Student: What surface does this minibinder cover on its target, ferrous iron transport protein A from Micrococcales?

The target sequence is: MTLHESPVGASFRVTAVRLSAPAALRLSEMGIRLGTLAYVSQRAAFGGRVVAVAGSRFALDGGTAGLIDVEALAGRP

The 74-residue starting binder is: QKFIYKGGPTPVQVLFVSFMEWLRKEKGLEPKELSKKELRELFEEFEKKFKDEFKDFFTPEVKERVIDAAFNYN

Predicted complex (target, then binder):
Amino acid sequence: MTLHESPVGASFRVTAVRLSAPAALRLSEMGIRLGTLAYVSQRAAFGGRVVAVAGSRFALDGGTAGLIDVEALAGRP
Amino acid sequence: QKFIYKGGPTPVQVLFVSFMEWLRKEKGLEPKELSKKELRELFEEFEKKFKDEFKDFFTPEVKERVIDAAFNYN
């Protein structure tokens, strides 16, 4: 499943980043990379998501969210 | 073409990504090619369409920060 399908409040682990190398590097510098633990703190229009990781928040458009594979962490903060 | 936004409070983040996507998808416009005046005019139309969805997010301070972020995005 991707970050695009992740509901507000969901915690997840990043399992893949299917973005171009420059975009993936930018996300990695922000803390979003393979194995990252984070959660969805808010939604935006058109499938956009706000993600909280390591005390920071980042907004991603819906297309970007659809290229980040995640594993849901059910029952775990 | 991808919009990744770090910084600002959550309302700025939400409205920035939403506004930039709306410009591309609904208006067919490239945000990089728009003046700040054009972005401000378009933001007023965007607000009318999304005010009910994000009702408390559309404060004057948030509007100005989103317009600035859209103009300076690179």
């Amino acid at each position: 499943m991707t970050l695009h399908e992740s509901p507000v409040g969901a915690s997840f682990r990043v399992t893949a980043v299917r973005l171009s190398a420059p975009a993936a590097l930018r996300l990695s510098e922000m803390g979003i990379r393979l194995g990252t633990l984070a959660y969805v703190s808010q939604r935006a229009a058109f499938g956009g998501r706000v993600v909280a990781v390591a005390g920071s928040r980042f907004a991603l458009d819906g297309g970007t969210a659809g290229l980040i594979d995640v594993e849901a962490l059910a029952g775990r903060p | 073409q991808k919009f990744i936004y770090k910084g600002g409070p959550t309302p700025v983040q939400v409205l920035f990504v939403s506004f930039m996507e709306w410009l591309r998808k609904e208006k067919g416009l490239e945000p990089k090619e728009l003046s700040k005046k054009e972005l401000r005019e378009l933001f007023e139309e965007f607000e009318k369409k999304f005010k009910d969805e994000f009702k408390d997010f559309f404060t004057p301070e948030v509007k100005e920060r989103v317009i600035d972020a859209a103009f300076n995005y690179n």

Tutor: It covers the target's strands around S41 to A45 and S56 to L60, the loop residues F46 and D61, and a helix bearing R26, L27 and M30. The binder uses its N-terminal loop and first two helices. All structures and binding effects here come from a computer model, not from measurement. Each mutant is compared with the reference, the best design so far.

Student: The first mutant changes the binder's Y to H at position 5, E to D at 26, F to R at 50 and F to Y at 57. Y5 pairs its backbone with target A59, E26 and F50 lie against target F46, and F57 grazes target Q42. What happens?

Tutor: It ranks far lower, and the model cannot place it reliably. Putting a charge where F50 covers target A45 and F46 may be costly, but the four mutations can't be separated here.

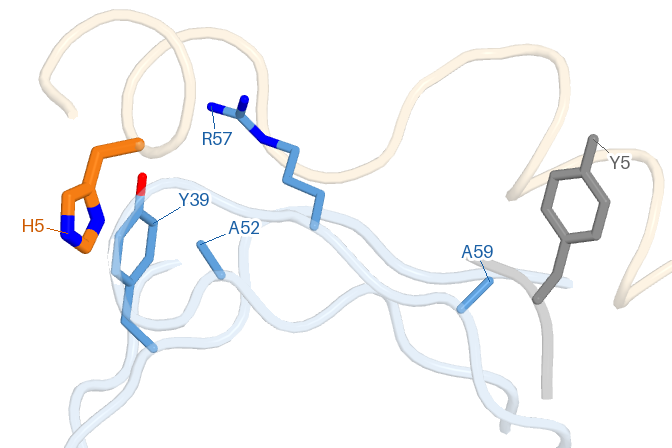
Y to H at position 5, overlaid on the reference pose near target R57 and A59, with the old side chain gray, the new one orange and target residues blue. Each close-up shows one of several predicted models, with close polar atoms joined by dashes; the discussion ignores those that don't recur across predictions.

Student: What about E to R at position 21? In the first helix, E21 touches target F46 and D61, whose negative charge it shares.

Tutor: Predicted binding is much weaker, with no dependable pose. Arginine looks like a natural partner for D61, so charge alone doesn't explain this.

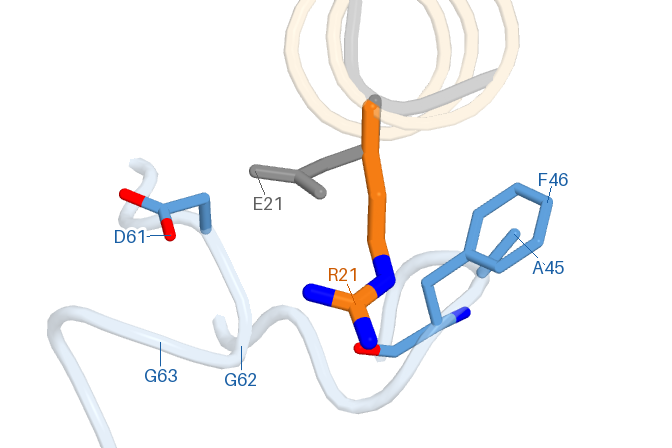
E to R at position 21, overlaid on the reference pose near target F46 and D61.

Student: Suppose I at position 4, Y at 5, V at 17 and E at 21 all go to L. I4 contacts target L27, M30 and L60, and V17 rests on target A59 to D61.

Tutor: That mutant underperforms badly in silico and has no clear placement. Leucine may fit poorly where beta-branched residues sit, though any of the four could be responsible.

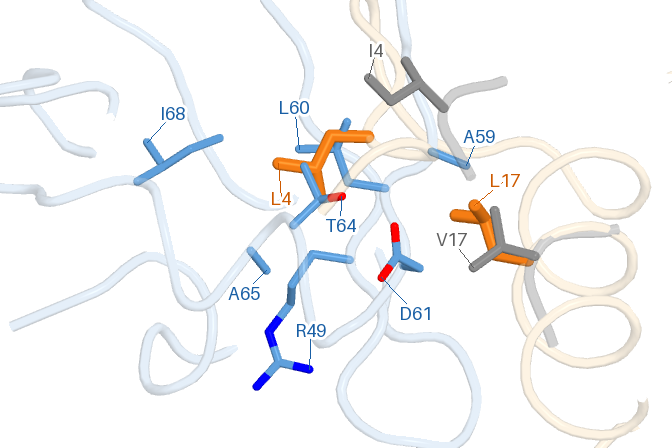
I to L at position 4 and V to L at 17, overlaid on the reference pose near target A59, L60 and D61.

Student: And Q to W at position 13? This first-helix glutamine touches target V50 and hydrogen-bonds to the backbone of target R57.

Tutor: It ranks much lower. No convincing complex emerges, perhaps because tryptophan is too bulky to reproduce that bond against the strand.

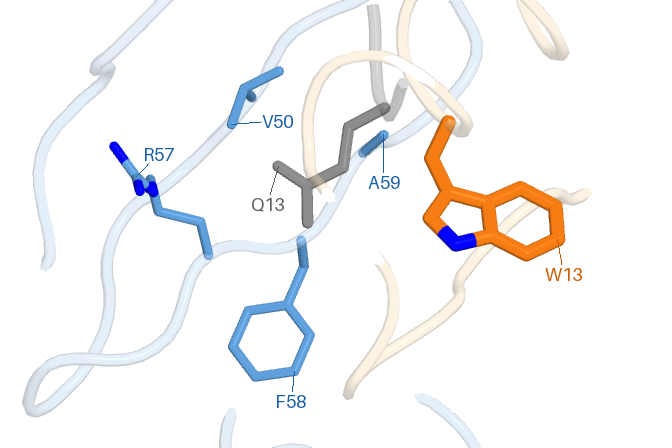
Q to W at position 13, beside target V50, R57 and F58.

Student: How about I to V at position 4, in the loop? Besides its nonpolar contacts, I4 makes a backbone hydrogen bond to target R26.

Tutor: Predicted binding is weaker. Valine still reaches target L27, M30 and L60, but the R26 bond goes, even as binder T10 gains one to target R57. The shorter side chain probably fills the patch less well.

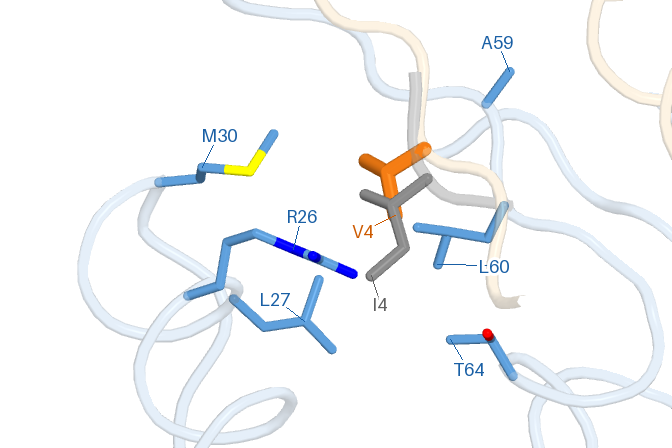
I to V at position 4, among target R26, L27, M30 and L60.

Student: In the same loop, K2 leans on target L19. What does K to N at position 2 do?

Tutor: It ranks higher and becomes the reference. N2 trades the L19 contact for a hydrogen bond to target T64, which plausibly anchors the loop, although binder V17 loses touch with target D61.

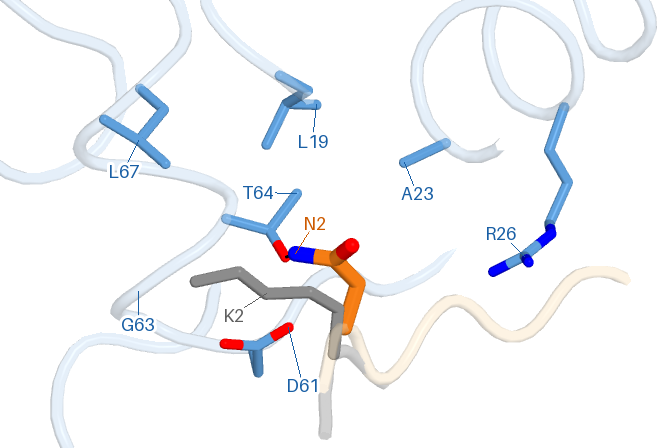
K to N at position 2, near target L19, A23 and T64.

Student: What of V to N at position 14, where the first helix meets target Q42 and A44?

Tutor: Expected binding is far weaker, and the pose is uncertain. Burying a polar amide there likely costs more than it returns.

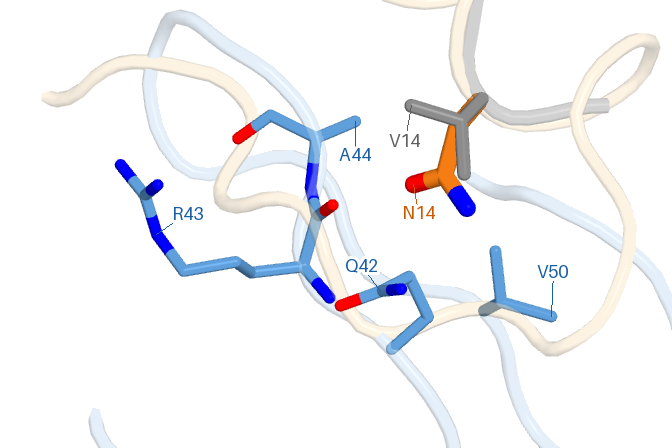
V to N at position 14, overlaid on the reference pose near target Q42 and A44.

Student: Back beside target F46 and D61, how does E to N at position 21 fare?

Tutor: It ranks far lower. N21 keeps the F46 contact but no longer touches D61. Removing the like charge evidently isn't enough, and glutamate's reach or shape may matter more.

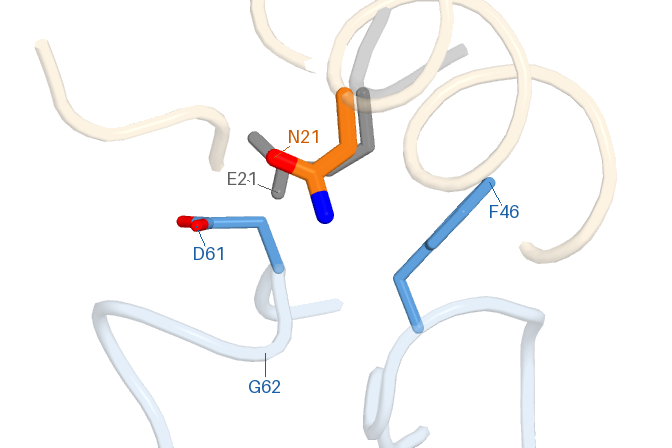
E to N at position 21, beside target F46 and D61.

Student: And S to A at position 18? This first-helix serine sits on target A45 and hydrogen-bonds to its backbone.

Tutor: The mutant heavily underperforms in silico, without a settled pose. Alanine lacks only the hydroxyl, so that hydrogen bond appears important.

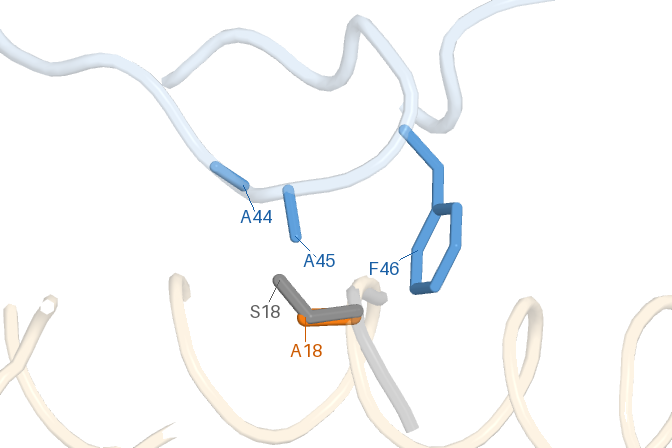
S to A at position 18, beside target A44, A45 and F46.

Student: Earlier in that helix, T10 touches target Q42. What about T to E at position 10?

Tutor: Predicted binding is stronger, so E10 joins N2 in the reference. It keeps the Q42 contact, reaches target V50, hydrogen-bonds to S41 and forms a salt bridge with R57. The longer, acidic side chain seems well matched to these partners. Binder Q13 gives up V50, while V17 regains target D61.

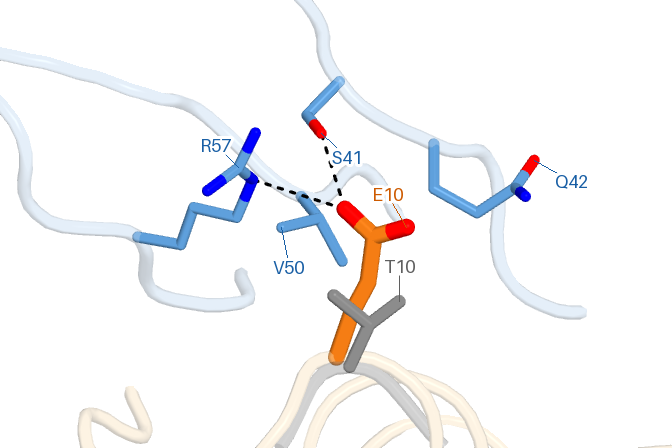
T to E at position 10, among target S41, Q42, V50 and R57.

Student: Now take F to Y at position 3, W to F at 22, P to A at 31 and N to Q at 74. F3 holds target D61 through backbone hydrogen bonds, and W22 lies on target F46. The other two are loop residues with no lasting target contact.

Tutor: This outperforms the reference in silico, and all four carry forward. Y3 and F22 keep the same partners. Elsewhere, binder R24 gains a salt bridge with D61, N2 reaches target A23, and I4 gains target F58 while leaving T64. The binder may settle differently, but no single mutation can take the credit.

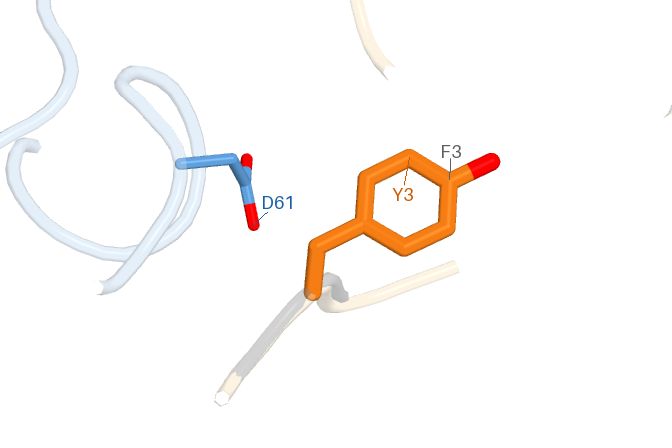
F to Y at position 3, beside target D61.

Student: What about Y to N at position 5, Q to S at 13, V to A at 17 and E to K at 26? The first three line the target from R57 to D61, and E26 touches its F46.

Tutor: It ranks far lower, with no reliable placement. Shortening residues 13 and 17 could strip away contact with the strand, though neither is isolated.

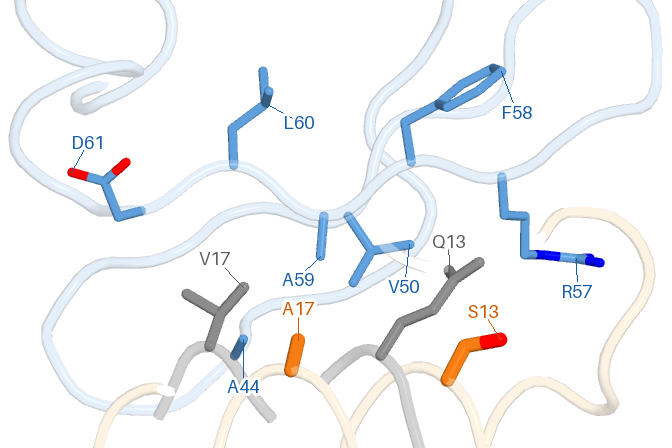
V to A at position 17 and Q to S at 13, near target R57, F58, A59 and L60.

Student: And K to R at position 6, a loop residue lying against target M30 and F58?

Tutor: The ranking is essentially unchanged, so K6 stays. Arginine touches the same pair, presumably because both residues offer a long hydrocarbon stem.

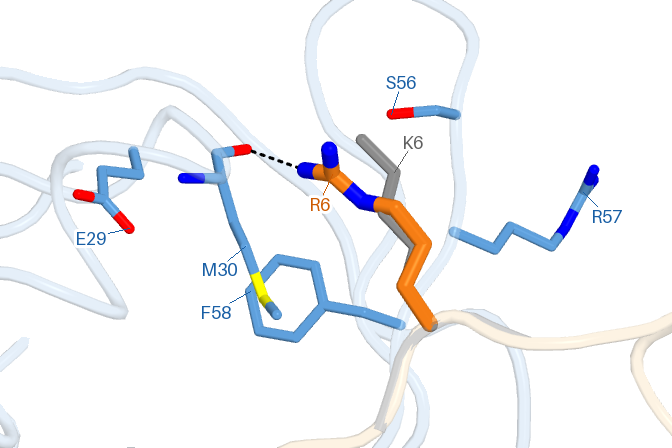
K to R at position 6, beside target M30 and F58.

Student: Consider V to S at position 17, F to E at 22, F to Q at 50 and E to K at 53. V17 covers target A59 to D61, both phenylalanines meet target F46, and E53 just brushes target R43.

Tutor: Computed binding is much weaker, and the model finds no trustworthy pose. Turning nonpolar contacts polar is the likely cause, but the individual effects are unknown.

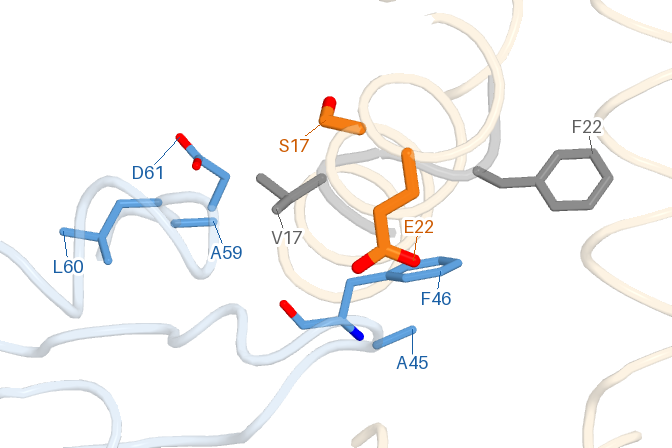
V to S at position 17 and F to E at 22, overlaid on the reference pose near target F46, A59 and D61.

Student: What does E to D at position 26 do alone, where the first helix touches target F46?

Tutor: It ranks about level, and the reference keeps E26. Aspartate still meets F46, and binder I4 regains target T64. This suggests the first mutant suffers from its other mutations, although the background differs.

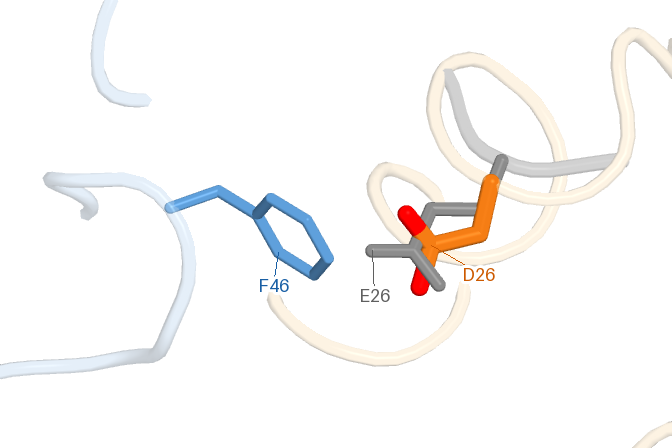
E to D at position 26, beside target F46.

Student: How about F to M at position 22, also against target F46?

Tutor: That underperforms sharply in silico and leaves the pose unresolved. Tryptophan and phenylalanine are both accommodated here, so F46 seems to favor an aromatic neighbor over a flexible nonpolar one.

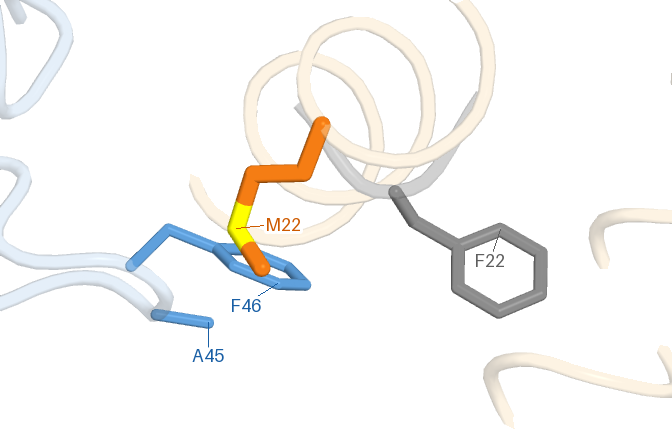
F to M at position 22, overlaid on the reference pose near target A45 and F46.

Student: And the reversal, Y to F at position 3, where the backbone pairs with target D61?

Tutor: Predicted binding hardly changes, and Y3 remains. The D61 bonds persist, binder E53 gains a salt bridge with target R43, and N2 leaves target A23. The hydroxyl probably contributes little to the earlier four-mutation gain.

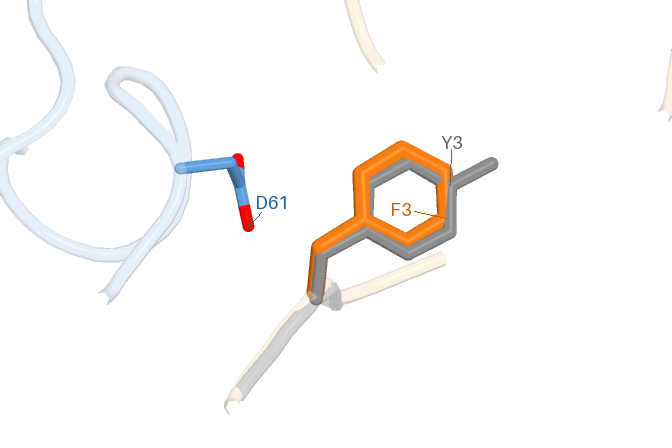
Y to F at position 3, beside target D61.

Student: I4 now nestles among target R26, L27, M30 and F58. What happens with I to R at position 4?

Tutor: It ranks much lower. Arginine keeps R26 and M30 but loses L27 and F58, and binder N2, E10 and Q13 also shed contacts. A positive charge beside R26 likely suits this largely nonpolar patch poorly.

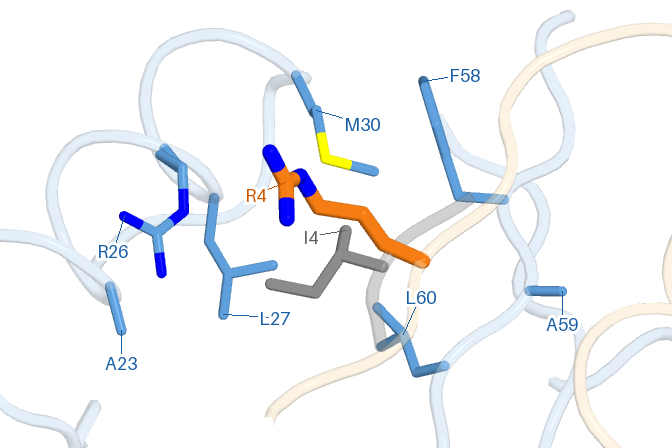
I to R at position 4, among target R26, L27, M30 and F58.

Student: What about Y to F at position 5, whose backbone pairs with target A59?

Tutor: It performs comparably in silico, so Y5 stays. The backbone bond survives, and the hydroxyl seems dispensable. Whether the ring is needed is unclear, since histidine, leucine and asparagine appear only alongside other mutations.

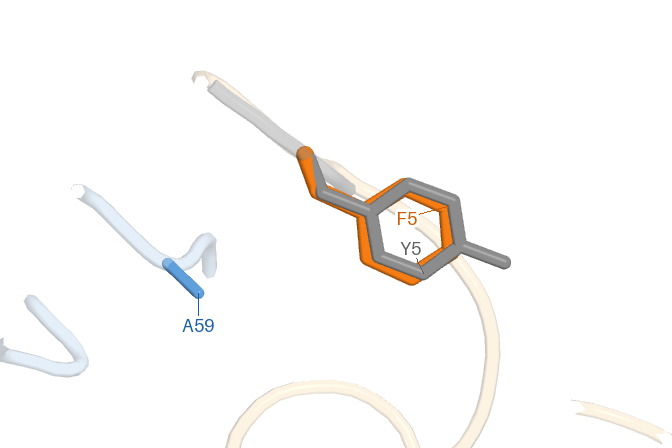
Y to F at position 5, beside target A59.

Student: Which design is best overall?

Tutor: The one combining K to N at position 2, F to Y at 3, T to E at 10, W to F at 22, P to A at 31 and N to Q at 74. It ranks far higher than the start, with a confidently predicted interface.

Its sequence is: QNYIYKGGPEPVQVLFVSFMEFLRKEKGLEAKELSKKELRELFEEFEKKFKDEFKDFFTPEVKERVIDAAFNYQ

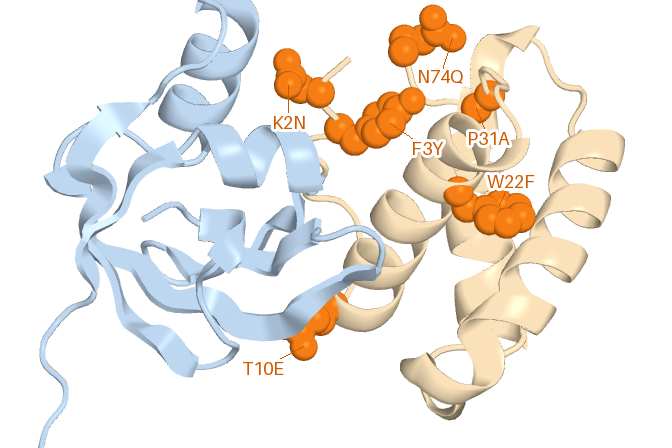
The whole final complex, with the target pale blue, the binder pale orange and side chains that differ from the start as orange spheres.

Student: So what does this target want from a binder?

Tutor: The predictions favor a loop whose backbone pairs with target D61 and A59 at positions 3 and 5, where either F or Y serves. Around these, they favor asparagine at 2 for target T64, isoleucine at 4 for the patch around target L27 and M30, and K or R at 6.

In the first helix, they favor glutamate at 10 for target S41 and R57, Q13 and S18 for hydrogen bonds to the target's backbone, and compact nonpolar side chains at 14 and probably 17. An aromatic residue at 22, with binder F50 and F54, covers target A44 to F46, while binder R24 pairs with target D61.

They disfavor a smaller or positive residue at 4, great bulk at 13, a polar amide at 14, and losing the hydroxyl at 18 or the ring at 22. They also favor keeping E21, however awkward its charge looks beside target D61.